Biochemist: The target is a DUF4242 domain-containing protein from Mycobacteriaceae.

Target sequence: MTSAVHQRFLAEWYVPECAEADVSDIVQLMRSATSGPGPCAVVRLVATLAVPADEVVFGLFEAPSADSVTDVCERAGLPPMRINAALDVGLSGSRVPG

Starting minibinder: SRLEAVIEEIRKFYGGEDIYLIFRFDPEVSEKEKEEEKLILAERLLEWAKSPEYMARRRARRAQ

Co-folded model of the target and the binder:
């Protein structure tokens, strides 16, 4: 049994004049781009955070590689400014004292 | 909670104002998973907000 290694990636988009409708459009475009035939790669947009005042949208992806996320974003017409592995963004692990 | 602590740091960075944030989740994300995903996104926003790239963009917008 082969377990696929799925990692978390954070993509960033510049979205001038960002509104709620633009966030909905991004989500729909990503769903369309990930719905194609493909037996080997599953790229999933798990969550999106938009900050309209800063004209930025973050997308949290579950995917086997950064290249697979880039491919999906480009198919959707939304090339990201940046993609990072989520573990590389400095997130703390559990700090529950015993 | 850690999420609340991170949101408070974001508010301090924005001068104490509540900022408008839009979260969207895949329908299959559980409520427990939503809390974890919000934390990841909020911490990334805070790191980005402190970056030289963001500060340069903010200055450019304010100059208009």
């Amino acid at each position: 049994m082969t377990s696929a290694v799925h990692q978390r990636f954070l993509a960033e988009w510049y979205v001038p004049e960002c509104a709620e409708a633009d966030v909905s459009d991004i989500v729909q475009l990503m769903r369309s781009a990930t719905s194609g035939p493909g037996p080997c790669a599953v790229v999933r947009l798990v969550a999106t955070l938009a900050v309209p005042a800063d004209e930025v949208v973050f997308g949290l992806f579950e995917a086997p590689s950064a290249d697979s996320v880039t491919d999906v974003c480009e198919r959707a017409g939304l090339p990201p400014m940046r993609i990072n592995a989520a573990l590389d963004v400095g997130l703390s692990g559990s700090r529950v004292p015993g | 909670s850690r999420l609340e602590a991170v949101i408070e740091e974001i508010r301090k960075f924005y001068g104490g104002e509540d900022i408008y944030l839009i979260f969207r989740f895949d329908p299959e994300v559980s409520e427990k998973e939503k809390e974890e995903e919000k934390l990841i996104l909020a911490e990334r926003l805070l790191e980005w907000a402190k970056s030289p790239e963001y500060m340069a963009r903010r200055r450019a917008r304010r100059a208009q």

Structural biologist: Every structure and every effect we discuss is computed rather than measured.

Biochemist: The first trial pairs R2Y with D26L. Binder R2, in the first helix, has no steady target contact. D26, in a loop, forms a salt bridge with target R44 and meets target V46 through packing and a backbone hydrogen bond. Should the pair go into affinity maturation?

Structural biologist: No, it is predicted to undermine binding. Y2 makes no steady contact either, and L26 trades the aspartate's interactions for packing against target R31 and L45. Binder E33 picks up target R44. The loop change is the likelier cause, though it isn't isolated.

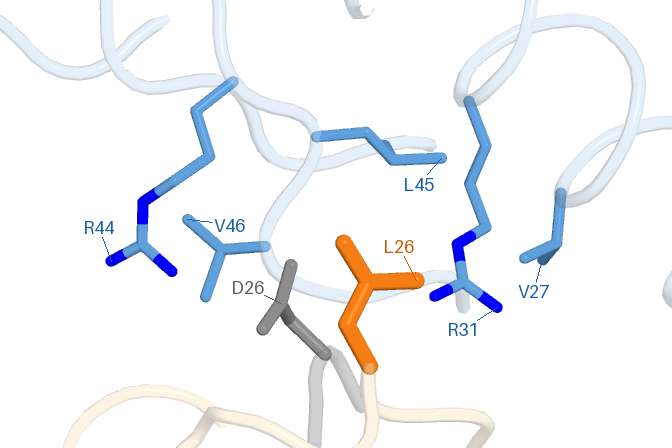
D26L near target R31, R44, L45 and V46, with the old side chain gray, the new one orange and target residues blue. Here and below, any dashes link polar atoms that lie close in one sampled model; only those that persist from model to model count as bonds in the text.

Biochemist: Next come D26H and E28D, the latter at a loop position that only grazes target R44. Would this variant bind better or worse than the start?

Structural biologist: Worse; predicted binding drops. H26 keeps the backbone bond to target V46 but loses the packing and salt bridge, while D28 stays marginal. That suggests the negative charge at 26 matters.

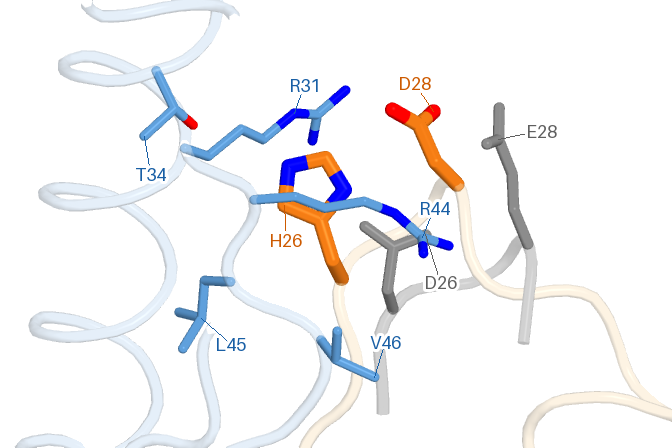
D26H and E28D near target R31, R44 and V46.

Biochemist: What consequence does D26V have alone, replacing that same partner of target R44?

Structural biologist: Modelled binding becomes weaker. No reliable pose emerges, but the result fits a need for aspartate, since valine cannot pair with arginine's charge.

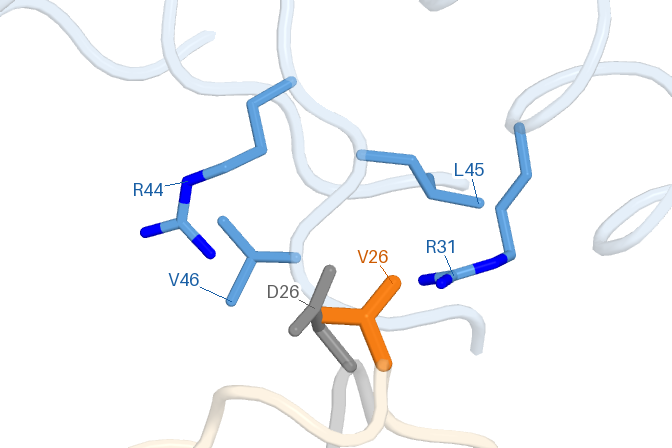
D26V beside target R44, L45 and V46.

Biochemist: Binder L41, in the second helix, rests against target A47 and L49. Is binding impaired by L41P?

Structural biologist: Yes, severely in the prediction, and the binder cannot be placed with confidence. Proline lacks a backbone amide hydrogen, so it probably disrupts the helix as well as removing leucine's packing.

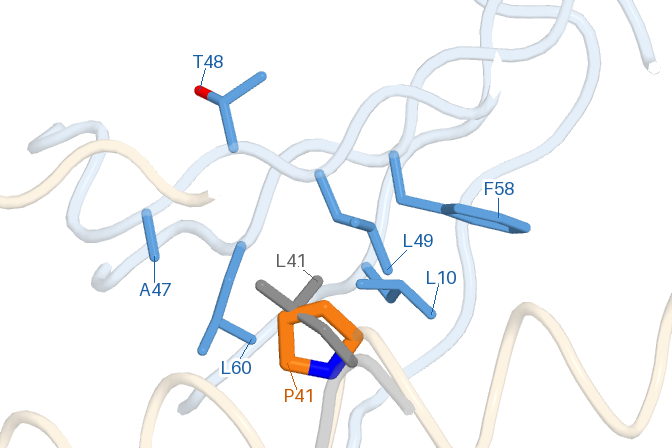
L41P laid onto the earlier pose, near target A47, L49, F58 and L60.

Biochemist: E47, in the same helix, has no lasting target contact. Is the effect of E47F positive, negative or null?

Structural biologist: Essentially null for predicted affinity. F47 reaches target V96, but contacts elsewhere fade, including binder Y54's hydrogen bond to target D54. The changes may cancel, and E47F isn't kept.

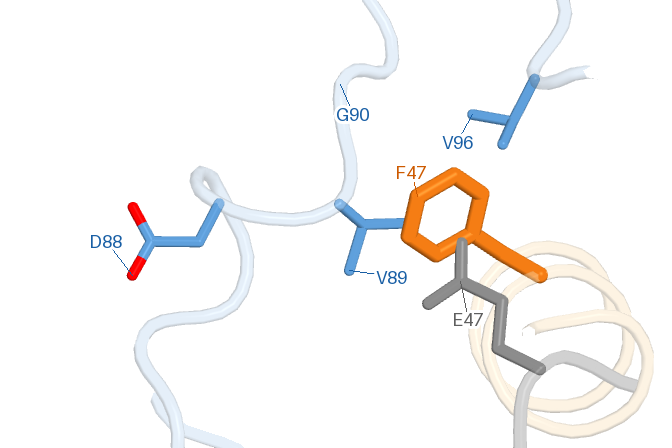
E47F near target D88, V89, G90 and V96.

Biochemist: Binder loop residue V29 just brushes target R44 and V46. Should V29F go forward?

Structural biologist: No, it seems to weaken computed binding. F29 settles against target V46 and binder R57 switches from target M81 to E12, while binder I22 loses target P52. These mixed changes offer no clear explanation.

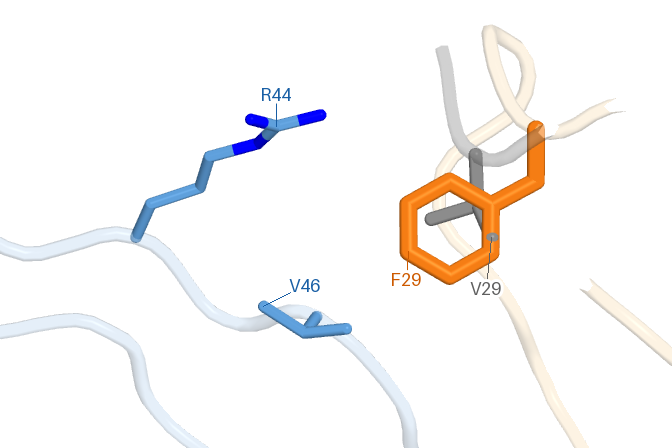
V29F beside target R44 and V46.

Biochemist: Binder L45, in the second helix, contacts target L49, V51 and F58. If I order L45K, should I expect better or worse binding?

Structural biologist: Far worse, by prediction, with no dependable pose. Burying lysine's charge against that hydrophobic patch is probably costly.

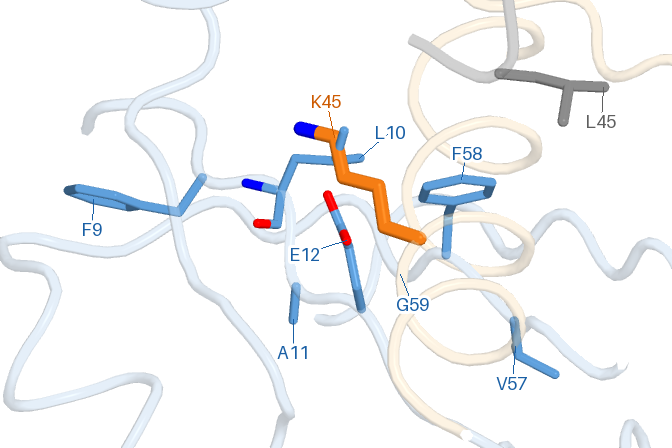
L45K laid onto the earlier pose, near target L10, E12 and F58.

Biochemist: And what does L45M do at that same patch?

Structural biologist: Predicted binding weakens. M45 retains target L49 and F58, but both it and binder L21 lose target V51. Leucine's shape seems to matter along with its hydrophobicity.

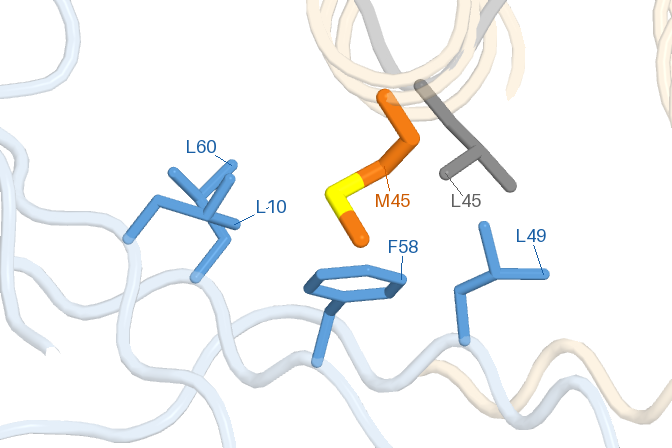
L45M near target L49 and F58, with the old binder laid onto the new pose.

Biochemist: Binder strand residue I22 touches target E20, V23, A50 and P52, with a backbone hydrogen bond to A50. W48, in the second helix, touches target F58. Do I22V and W48T together impair binding?

Structural biologist: No, modelled binding is preserved, though neither is kept. V22 holds only target E20 and the backbone bond, and T48 still meets target F58. Strand pairing may matter more than bulk at 22, and a new salt bridge from binder R57 to target E12 may compensate.

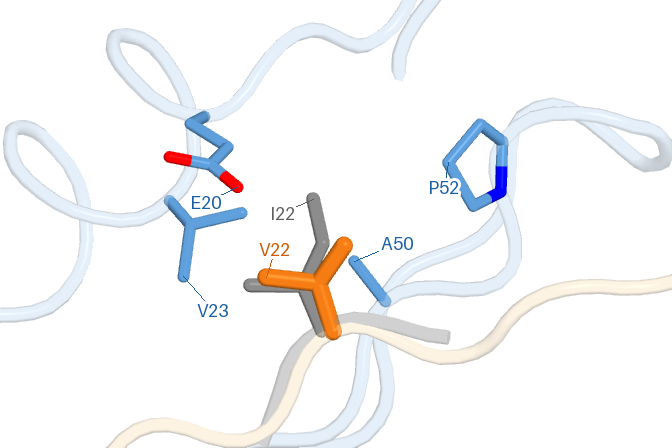
I22V among target E20, V23, A50 and P52.

Biochemist: F25, in the binder strand, lies against target A47. Is F25K positive, negative or null?

Structural biologist: Negative for predicted affinity. The pose is too uncertain to read contacts, but a charged side chain is plausibly a poor cover for alanine's methyl group.

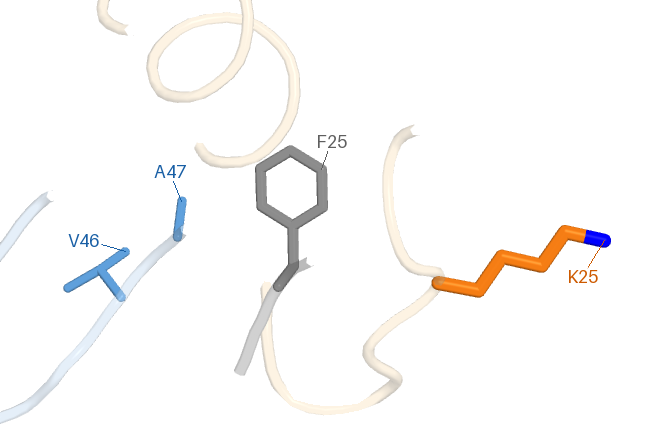
F25K laid onto the earlier pose, beside target V46 and A47.

Biochemist: Along that strand, F23 leans on target L49. Should F23W go into affinity maturation?

Structural biologist: Yes, it is predicted to boost binding, and this variant becomes the current lead. W23 still meets target L49, and binder V29 now packs against target V46. The larger ring may seat the strand better, although binder E37 also comes near the like-charged target E62.

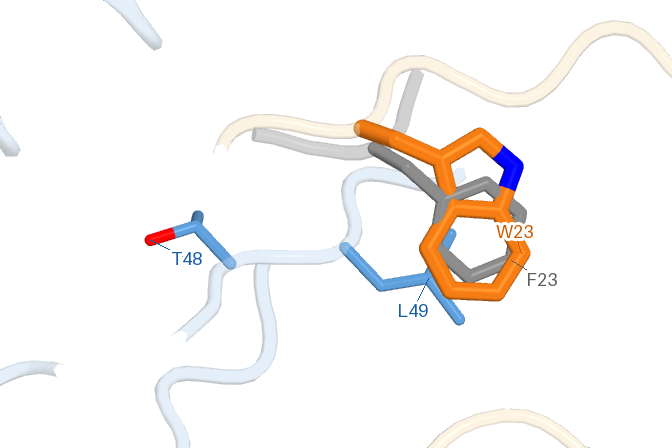
F23W beside target T48 and L49.

Biochemist: In the current lead, loop residue Y14 hydrogen-bonds to target D54, and L41 touches target A47, L49 and L60. Is Y14H with L41V better or worse?

Structural biologist: Neither; expected binding is about the same, so the current lead stands. H14 keeps the hydrogen bond, and V41 keeps target L49 and L60 while losing A47. Both apparently preserve enough of the original chemistry.

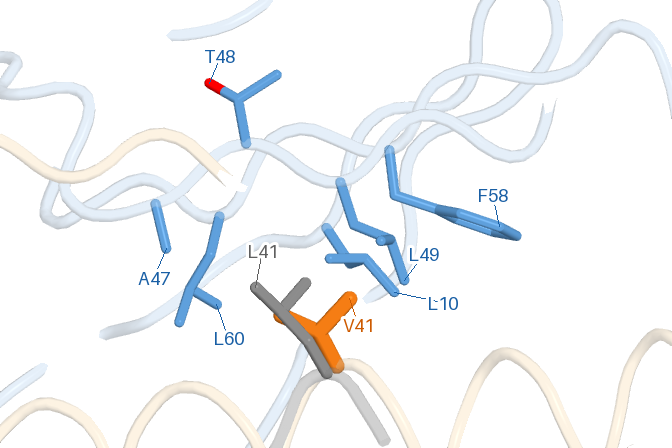
L41V near target A47, L49 and L60.

Biochemist: Binder E43, in the second helix, has no steady partner on the target. What follows from E43Q?

Structural biologist: Predicted binding becomes stronger, and E43Q joins F23W in the current lead. Q43 has no steady partner either, so contacts don't explain the gain.

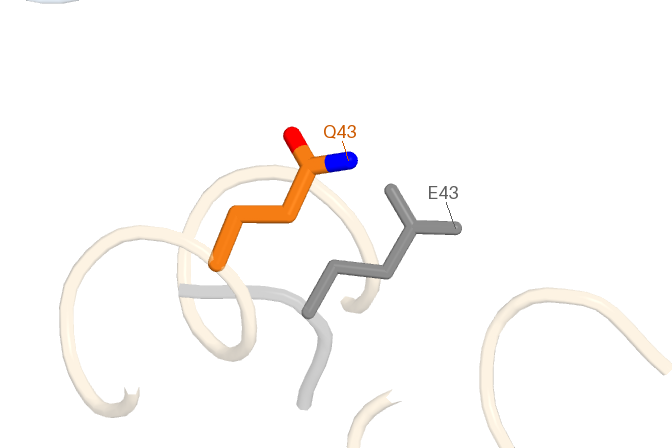
E43Q, with no target residue close enough to draw.

Biochemist: Now D26L returns with E36D. Binder D26 still engages target R44 and V46, while E36, in the second helix, skims target S92. Is binding impaired?

Structural biologist: Yes, the predicted loss is large. L26 again shifts to target R31 and L45, D36 has no steady contact, and binder Y20 loses its hydrogen bond to target E20. Binder E33 again takes up target R44, apparently a poor replacement for D26, though E36D may share the blame.

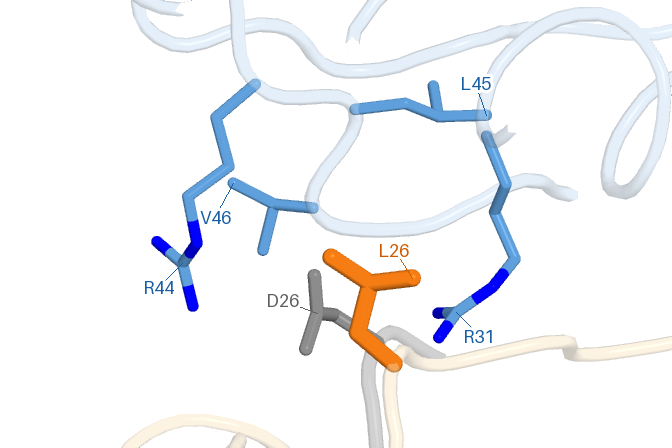
D26L near target R31, R44, L45 and V46.

Biochemist: In the second helix, binder L45 now contacts target L49 and V51, and E53 forms a salt bridge with target R82. Is L45V with E53Y positive, negative or null?

Structural biologist: Negative, as modelled. V45 keeps target L49 but exchanges V51 for F58, and Y53 lies against target R82 without the charge pairing. Either could hurt, though the result fits a preference for leucine at 45.

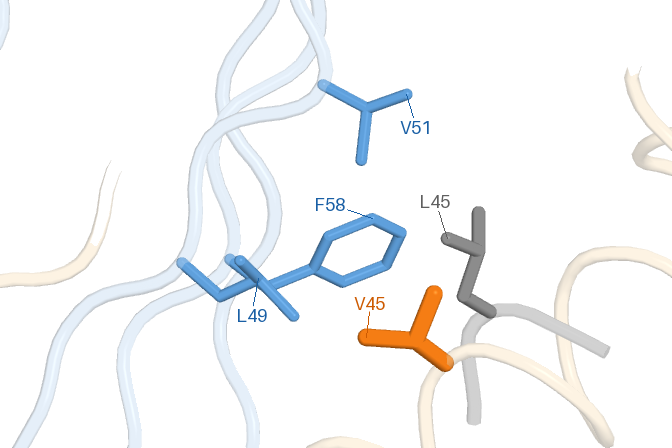
L45V beside target L49, V51 and F58.

Biochemist: Binder loop residue L21 touches target L49 and V51, while P52, in the second helix, has no stable contact. Should L21M and P52K go forward?

Structural biologist: Yes, together they improve predicted binding, and both enter the current lead. M21 keeps only target L49, while K52 packs against target D54 and forms a salt bridge with it. That pairing is an appealing explanation, but the substitutions aren't tested separately.

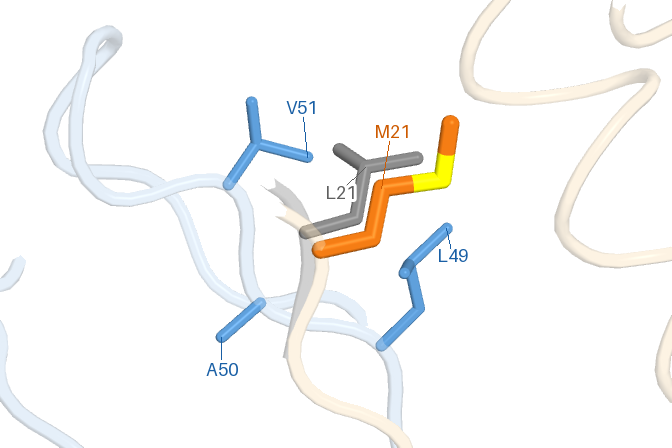
L21M beside target L49, A50 and V51.

Biochemist: I40, in the second helix, sits against target R8, L10 and L60. Would I40R bind better or worse than the current lead?

Structural biologist: Worse; computed binding drops. R40 keeps target L60, loses L10 and brings its positive charge near target R8. Repulsion and poorer packing probably both contribute.

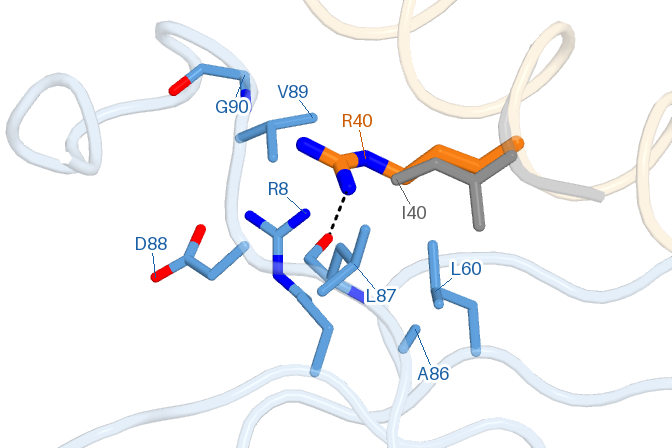
I40R near target R8, L60 and V89.

Biochemist: Binder loop residue I19 hardly reaches target V51. W48 now hydrogen-bonds to target D54 and contacts D54, V56, F58 and M81. What consequence do I19P and W48F have?

Structural biologist: Binding is predicted to strengthen, and both are carried forward. P19 remains peripheral, while F48 keeps its packing with target D54, V56 and F58 but loses M81 and the hydrogen bond. Proline might stiffen the loop, or the smaller ring might fit better; the contacts don't settle it.

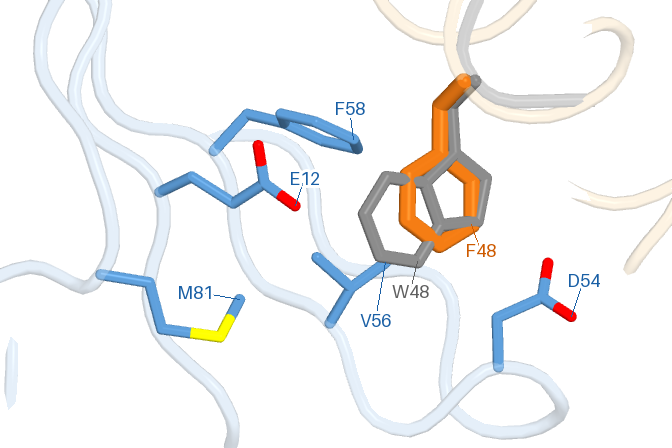
W48F among target D54, V56, F58 and M81.

Biochemist: Binder E36 now forms a salt bridge with target R8. Does E36Q impair binding?

Structural biologist: No, predicted binding is preserved, although Q36 has no steady target contact. That bridge seems to contribute little, and the substitution isn't kept.

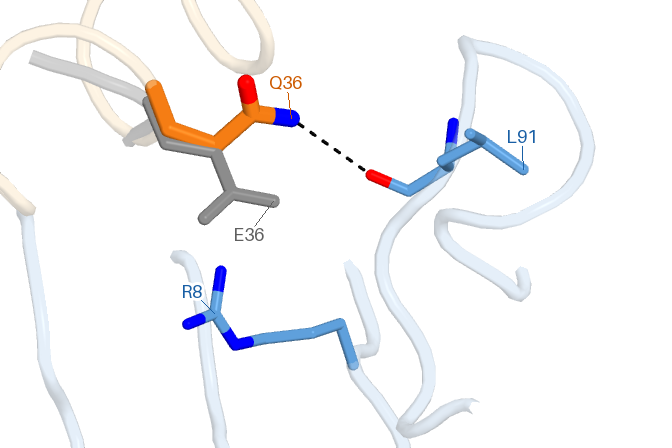
E36Q near target R8 and L91.

Biochemist: Which design is best overall?

Structural biologist: The one carrying I19P, L21M, F23W, E43Q, W48F and P52K. It is predicted to bind far better than the start, with a confidently modelled interface.

Final sequence: SRLEAVIEEIRKFYGGEDPYMIWRFDPEVSEKEKEEEKLILAQRLLEFAKSKEYMARRRARRAQ

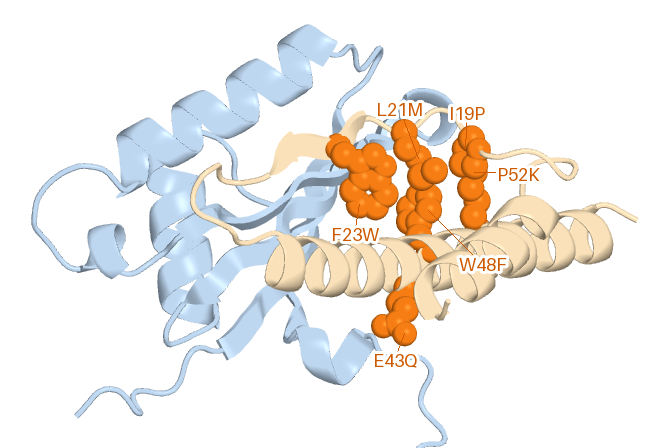
The final complex, with the target pale blue, the binder pale orange and side chains that differ from the start as orange spheres.

Biochemist: So what does this target want from a binder?

Structural biologist: The predictions favor a strand and adjoining loop whose backbone, at binder positions 22, 24 and 26, pairs with target A50, T48 and V46. Along it they favor tryptophan at 23 against target L49, phenylalanine at 25 over target A47, and aspartate at 26 facing target R44.

They also favor a helix with a hydrophobic face, binder I40, L41, L45 and F48, covering target L10, L49, V51, V56, F58 and L60. Leucine fares best of the residues tried at 45, while 41 and 48 tolerate smaller side chains in the combinations tried. Around that core, binder Y14 and K52 offer target D54 a hydrogen bond and a positive charge, and binder Y20 and R24 engage target E20. Glutamine is preferred to glutamate at 43, for reasons that remain unclear.

The predictions argue against replacing binder D26, putting proline at 41, or placing positive charge at 25, 40 or 45.